Reshaping a minibinder's interface with pyridoxamine 5'-phosphate oxidase

A surface that mixes oily and charged side chains poses an awkward problem: a binder must cover the nonpolar parts while leaving each charge either water or a partner. The site considered here, on pyridoxamine 5'-phosphate oxidase from Bacillales, was such a surface, with prolines, leucines and a tyrosine lying among acidic and basic residues on a helix and nearby loops.

Target sequence: MVNRVDTKLKDDLLKMLKNEQFVTLATVHHETGSPDMNSISWVYAPDEKTIRFAVDRRSRSVENIKQKPEATLNIIGSGSSYAVFGQAEVKVDVIEGPPLKLALIELTVNEVKDIMFYGARVTKSVAYEKTYDEEAAAKLDRQVMTALQTVNDQS

Starting binder, 74 residues: GVRFSDDMDAAQAYAERNRRILARMLGAPTMRIAELRRARKKGRDAYYVTLRYTDDDGDVRTFDFEIYRDSLRQ

A model of the two together, with the target as the first chain:
């Protein structure tokens, strides 16, 4: 039996990625060639083939992607653990608006794979909380998510 | 328990705790509280906080938010 490989985000995963999510980003370490990983939260999928996310512009992830565009996102939710493979591009060097100096990265989705180990399912989504003021956090998150949602729009 | 005689003292301590976290998060060691003032909106006590800092590129920036009374108990 040949396992089918999805080449786009399915509806449940796409719906999850309309909002901030706890996501792990894997890139190729530009100096060593080893896997390099960061947790990120500012993510937005405008469609089935595209995921945008923000990282600190000084993050090694930015240089890794510039050197080698292959990247993978791990998303835990919708009953499982998913790996989304694609090609990443630094679309905006520094996002305007937010108080952070953030790069906007756009991943073109090539493959979506259910990587859950056999005989199990994820029963609860990843939860996390901010360690600073809720209103400050909400304001910052809104500024960043707006930038991800509206990149390339003319207004 | 302990009674606070002035919500402003509690607001200042809370704002300073948040300033410290935000300074680290934003990479802005020069961050300071530029304004902390009492505001009252439709029966809710709030404090307006303005943080001022110099970013990595040398630009002076601000970040402002409102602290509601519930948050001061933490």
């Amino acid at each position: 039996m040949v396992n089918r490989v999805d080449t786009k985000l399915k509806d449940d995963l796409l719906k999850m990625l309309k909002n901030e999510q706890f996501v792990t980003l894997a890139t190729v370490h530009h100096e060593t060639g080893s896997p390099d990983m960061n947790s990120i939260s500012w993510v937005y999928a405008p469609d089935e083939k595209t995921i945008r996310f923000a990282v600190d512009r000084r993050s090694r992830s930015v240089e890794n992607i510039k050197q080698k565009p292959e990247a993978t996102l791990n998303i835990i939710g919708s009953g499982s653990s998913y790996a989304v493979f694609g090609q990443a591009e630094v679309k905006v060097d520094v996002i305007e608006g937010p108080p952070l100096k953030l790069a906007l990265i756009e991943l073109t989705v090539n493959e979506v794979k259910d990587i859950m180990f056999y005989g199990a399912r994820v029963t609860k989504s990843v939860a996390y909380e901010k360690t600073y003021d809720e209103e400050a956090a909400a304001k910052l998150d809104r500024q960043v998510m707006t930038a991800l949602q509206t990149v390339n729009d003319q207004s | 328990g302990v009674r606070f005689s002035d919500d402003m003292d509690a607001a200042q301590a809370y704002a300073e705790r948040n300033r410290r976290i935000l300074a680290r998060m934003l990479g802005a060691p020069t961050m300071r509280i530029a304004e902390l003032r009492r505001a009252r909106k439709k029966g809710r006590d709030a404090y307006y906080v303005t943080l001022r800092y110099t970013d990595d590129d040398g630009d002076v920036r601000t970040f402002d938010f409102e602290i509601y009374r519930d948050s001061l108990r933490q």

Every structure and outcome below was computed, reflecting how a model saw the interface, with nothing measured at the bench. Each mutant carried one swap and was compared with the working design, meaning the best design up to that point.

The first mutant was E66N, on the binder's third strand, where the glutamate only grazed target D133 and E135. Predicted binding was stronger, and the swap entered the working design. The asparagine had equally little contact, so the likely benefit was the removal of a negative charge near two acidic target residues.

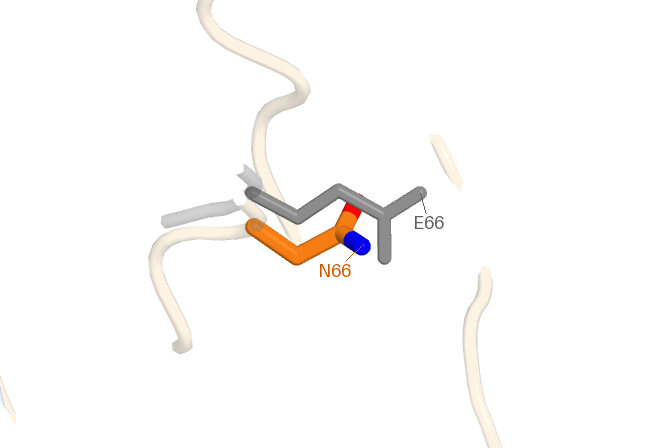
The E66N swap, with the old side chain gray and the new one orange; target residues, blue in other close-ups, are too distant to be drawn. Only one of the repeated predictions is pictured each time, with dashes for its possible hydrogen bonds; the description keeps to bonds found in a majority of the models.

N18Q lengthened an amide on the binder's first helix that rested against target D133 and hydrogen-bonded to its backbone. The prediction hardly moved, and N18 stayed. Glutamine made the same contacts, suggesting room for an extra methylene.

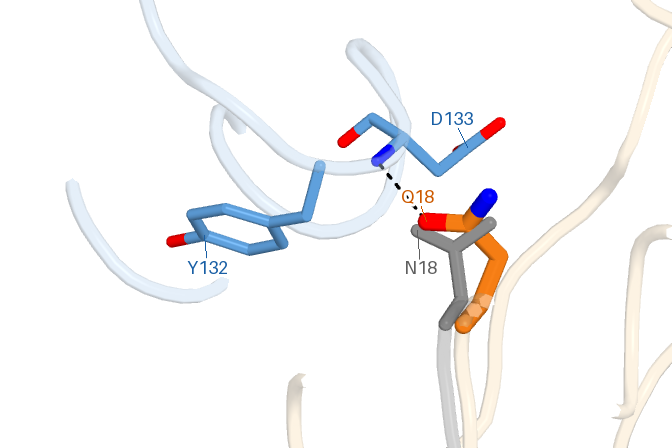
Binder swap N18Q beside target Y132 and D133.

On the same helix, Y14D replaced a tyrosine that both lay against target D133 and formed a hydrogen bond with it. Predicted binding was far weaker, so the tyrosine was kept. The mutant could not be placed reliably on the target. Plausibly, the swap both removed the ring's contacts and set one carboxylate against another.

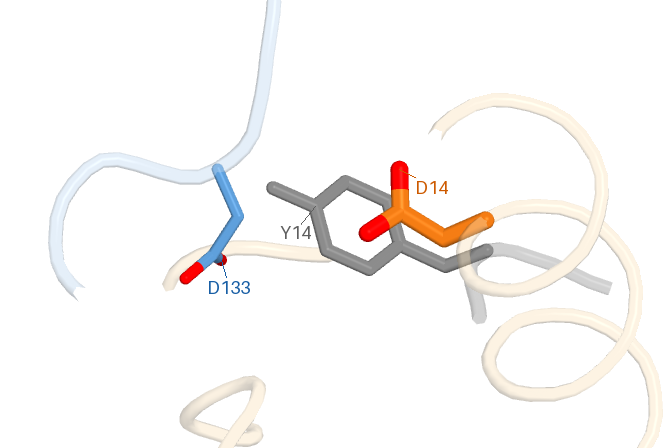
Binder swap Y14D with target D133.

I21T put a smaller, more polar residue in place of a first-helix isoleucine that leaned on target Y132. It was predicted to be harmless but offered no advantage, and was set aside. Threonine still touched the ring, probably because its branched shape preserved enough of the original surface.

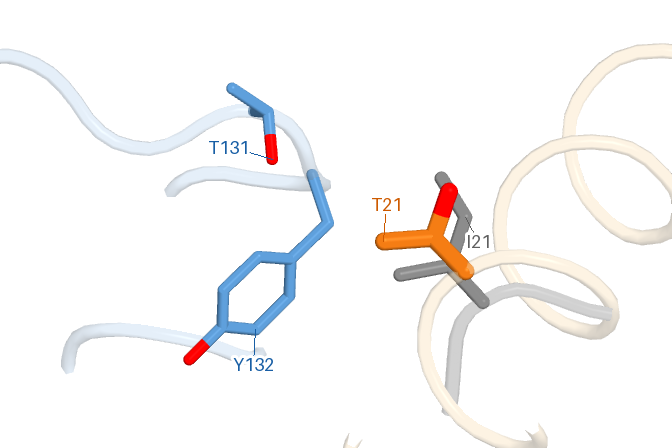
Binder swap I21T near target T131 and Y132.

Back on the third strand, F65N exchanged a phenylalanine lying across target D133 and A136 for a small amide. This mutant was far inferior by the score and was dropped. The asparagine hydrogen-bonded to D133 and still met A136, but binder L26 lost contact with target P99, binder F63 with target A136, and binder D56 its salt bridge to target R57. The ring seemed to help seat the wider interface, a role that a new hydrogen bond could not fill.

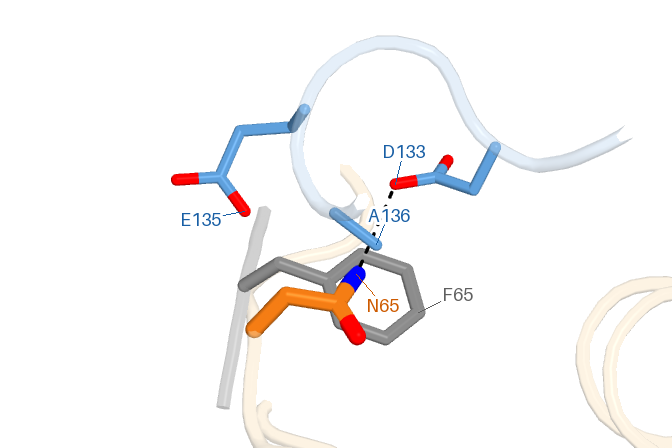
Binder swap F65N with target D133, E135 and A136.

R61A trimmed a third-strand arginine whose positive charge sat close to that of target K101. Predicted binding was essentially unchanged, and R61 remained. Alanine made no lasting contact with the target. Any repulsion it relieved was presumably small, as it can be when flexible charged side chains are surrounded by water.

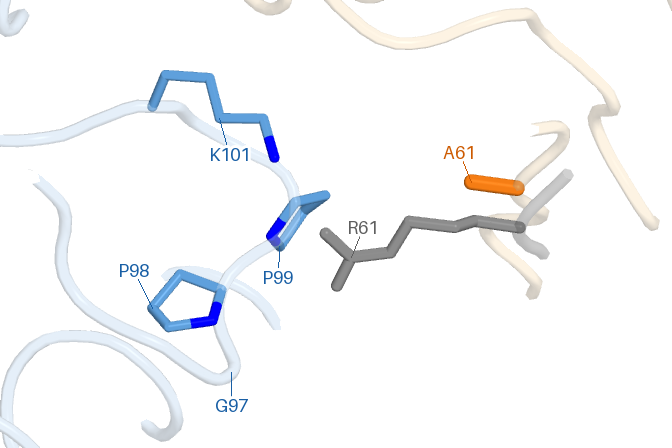
Binder swap R61A near target G97, P98, P99 and K101.

N18H introduced an imidazole where the binder's asparagine touched target D133 and bonded to its backbone. The swap was predicted to diminish binding greatly and was not kept. Histidine retained both interactions and also lay against target Y132, so the contacts did not explain the loss. Since glutamine had been tolerated, a rigid ring may have been harder to accommodate than a flexible amide.

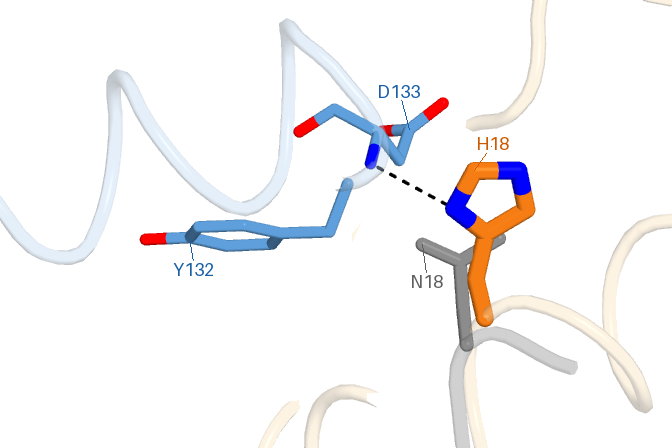
Binder swap N18H beside target Y132 and D133.

D64E extended a third-strand aspartate that held target K139 through a salt bridge and a backbone hydrogen bond. The mutant was level with the working design, which kept D64. Both interactions survived, as one might expect when the charge is conserved and the hydrogen bond involves the main chain.

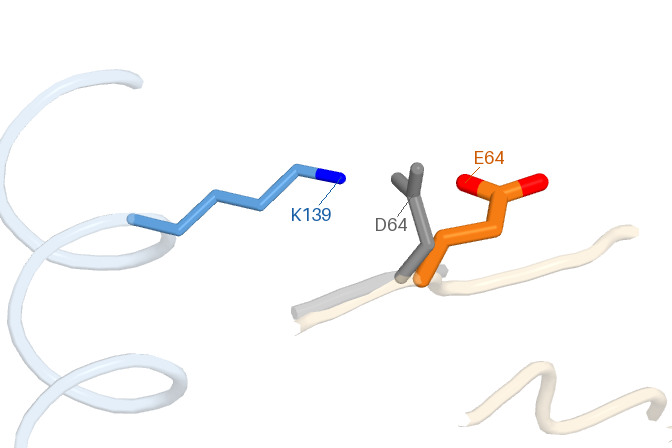
Binder swap D64E with target K139.

On the binder's second strand, Y53W enlarged a tyrosine that only just reached target P99. This swap was predicted to boost binding and joined E66N in the working design. Tryptophan settled against the proline. Proline rings pair well with aromatic faces, and the broader indole probably closed a gap that tyrosine had left.

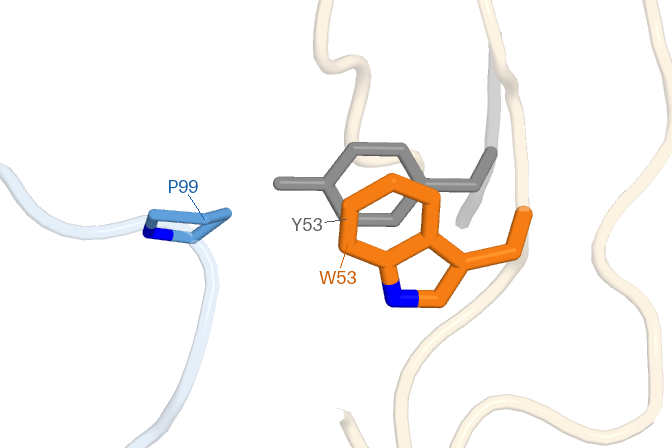
Binder swap Y53W with target P99.

D56E lengthened an aspartate in a binder loop that formed a salt bridge with target R58. It made no appreciable difference by the score and was not adopted. Glutamate paired with both target R57 and R58, and binder N18 gained contact with target Y132. The added ion pair may have been worth little because water competes well for exposed charges.

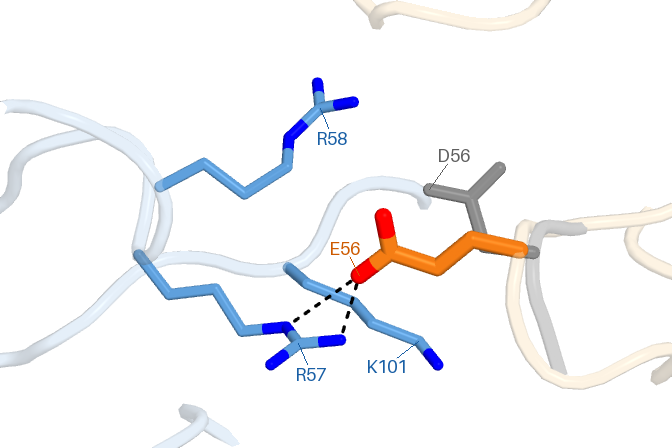
Binder swap D56E near target R57, R58 and K101.

F63S placed serine on the third strand, where phenylalanine nestled among target P99, A136, K139 and L140. It was predicted to be very harmful, and F63 was retained. No dependable bound arrangement emerged for the mutant. The ring had spanned a target loop and helix, and a small hydroxyl-bearing side chain presumably could not fill that largely nonpolar space.

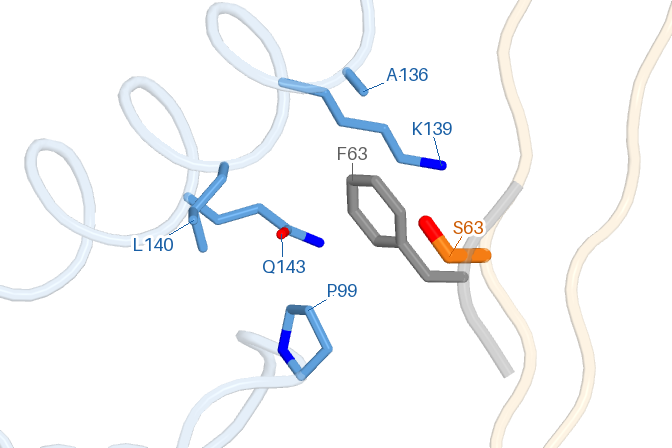
Binder swap F63S among target P99, A136, K139, L140 and Q143.

F65Y added a hydroxyl to the binder ring that covered target D133 and A136. Predicted binding held steady, and the working design kept phenylalanine. Tyrosine covered the same residues. Alongside the asparagine result, this suggested that the aromatic ring was what mattered here.

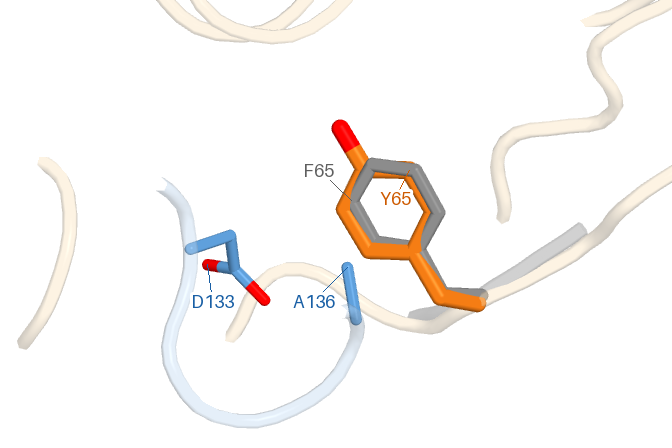
Binder swap F65Y with target D133 and A136.

L26F enlarged a first-helix leucine that touched target P99 and L100. The mutant was superior by the score and became the working design, now carrying E66N+Y53W+L26F. Phenylalanine kept both contacts and also reached target L140, apparently filling more of the hydrophobic patch between loop and helix.

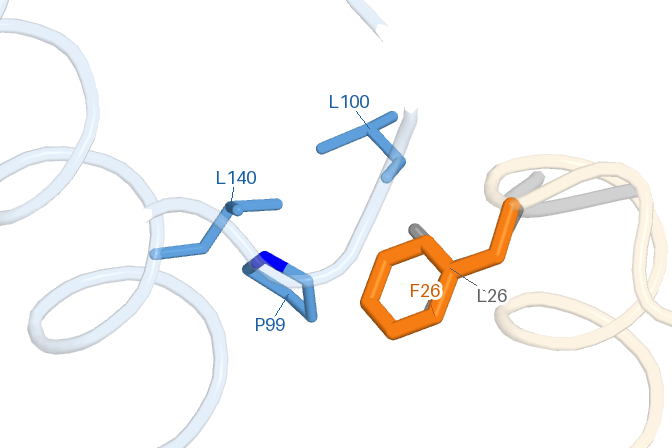
Binder swap L26F with target P99, L100 and L140.

With F26 in place, F65Y was tried again on the ring lying over target D133 and A136. Once more it was predicted to be harmless, without a gain, and was left out. The contacts were unchanged, so the larger residue at binder position 26 had apparently not altered this tolerance.

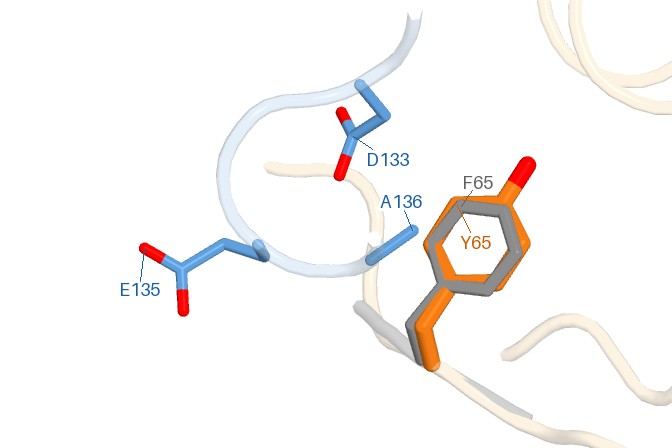
Binder swap F65Y near target D133, E135 and A136.

L22D put a carboxylate on the first helix where leucine pressed against target Y132. Predicted binding became much weaker, and L22 stayed. Aspartate scarcely reached the tyrosine, binder N18 no longer rested on target D133, and binder D56 lost its salt bridge to target R57. A short, charged side chain is costly to shield from water, and it probably unsettled the helix against the target.

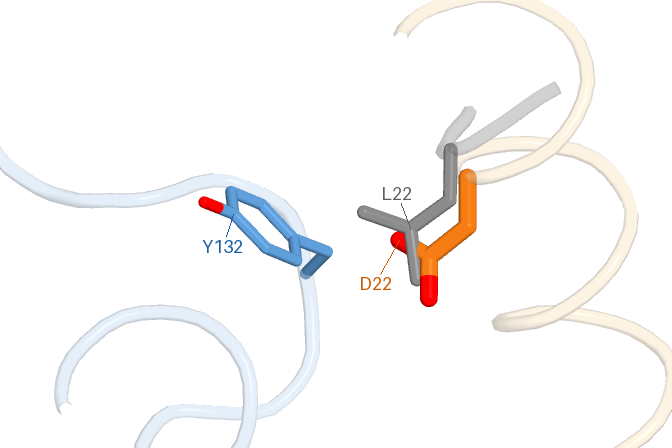
Binder swap L22D with target Y132.

D64E was also repeated in the newer working design, where the aspartate still made its salt bridge and backbone hydrogen bond with target K139. The predicted effect was neutral, and D64 remained. Glutamate again preserved both links, implying some freedom in side-chain length.

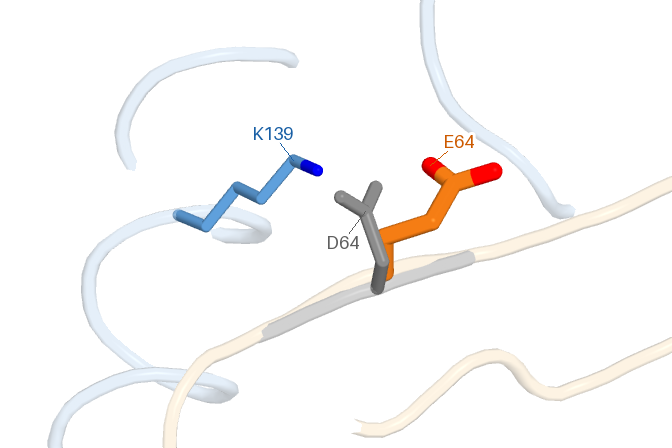
Binder swap D64E beside target K139.

M25L exchanged a first-helix methionine in contact with target Y132 for a branched hydrophobic residue. The two designs were comparable by the score, so methionine was kept. Leucine touched target L100 as well as Y132, while binder D56 lost its salt bridge to target R58. These changes may have offset each other, or each may have mattered little.

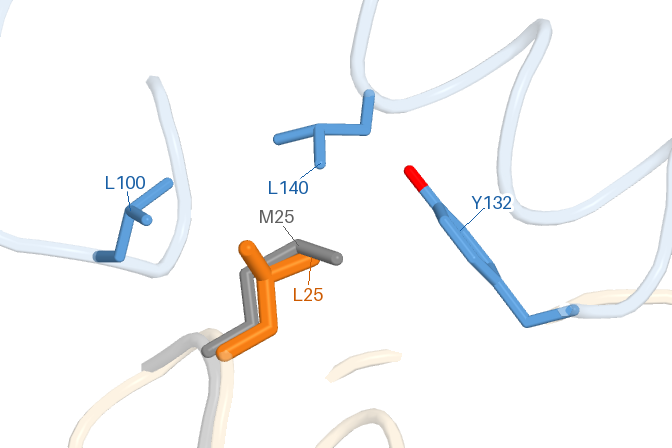
Binder swap M25L near target L100, Y132 and L140.

F26Y added a hydroxyl to the binder ring set against target P99, L100 and L140. It was predicted to diminish binding sharply and was discarded. Tyrosine touched the same residues, so the contacts alone gave no reason. A likely cause was a hydroxyl stranded in nonpolar surroundings that had accepted leucine and phenylalanine. The same addition at binder position 65 had polar neighbors.

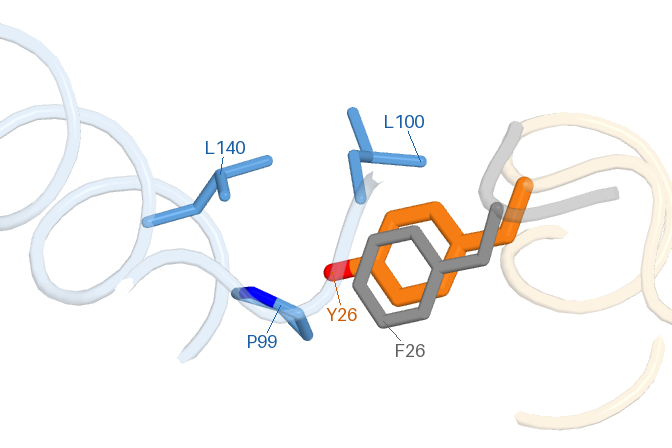
Binder swap F26Y with target P99, L100 and L140.

D56T removed the charge from the binder's loop aspartate, which in this working design paired with target R57 and R58. Predicted binding stayed about the same, and the aspartate was retained. Threonine only brushed target R57 and K101. Together with the glutamate result, this suggested that these salt bridges contributed little.

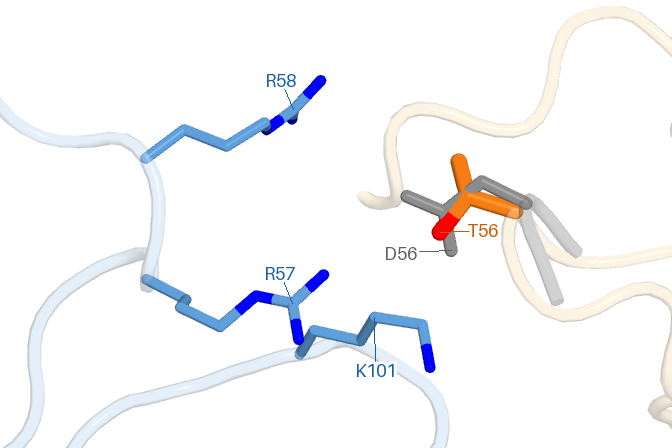
Binder swap D56T near target R57, R58 and K101.

The best design of the series was L26F+Y53W+E66N. Its predicted binding was far stronger than that of the starting binder, and its interface was modelled with confidence.

Final sequence: GVRFSDDMDAAQAYAERNRRILARMFGAPTMRIAELRRARKKGRDAYYVTLRWTDDDGDVRTFDFNIYRDSLRQ

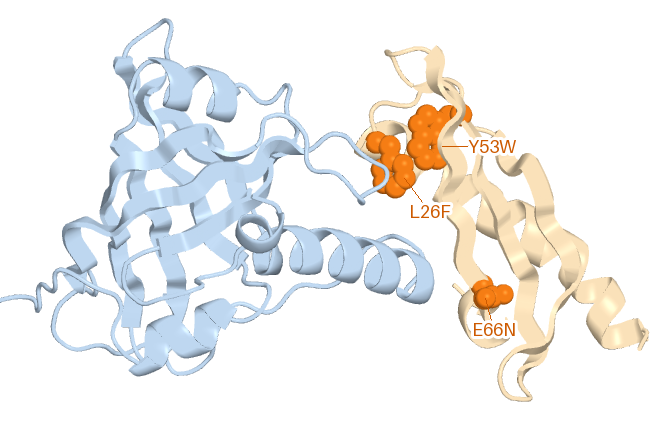
The whole final complex, with the target pale blue, the binder pale orange and the side chains changed by L26F+Y53W+E66N as orange spheres.

Taken together, the predictions favored aromatic cover for the target's nonpolar patch around P99, L100, A136 and L140. On the binder, that meant phenylalanine at 26 and 63, tryptophan at 53, and phenylalanine or tyrosine at 65. Along target Y132 and D133, they favored binder Y14, an amide at 18 and leucine at 22, with neutral asparagine preferred to glutamate at 66.

The predictions were more permissive elsewhere on the binder, accepting threonine at 21, leucine at 25, alanine at 61, either acid at 64, and an acid or threonine at 56. What they argued against was replacing the rings at 63 or 65 with small polar residues, placing aspartate at 14 or 22, or introducing histidine at 18 or a hydroxyl on the ring at 26. On this surface, they rewarded well-fitted nonpolar contact more than additional salt bridges or hydrogen bonds.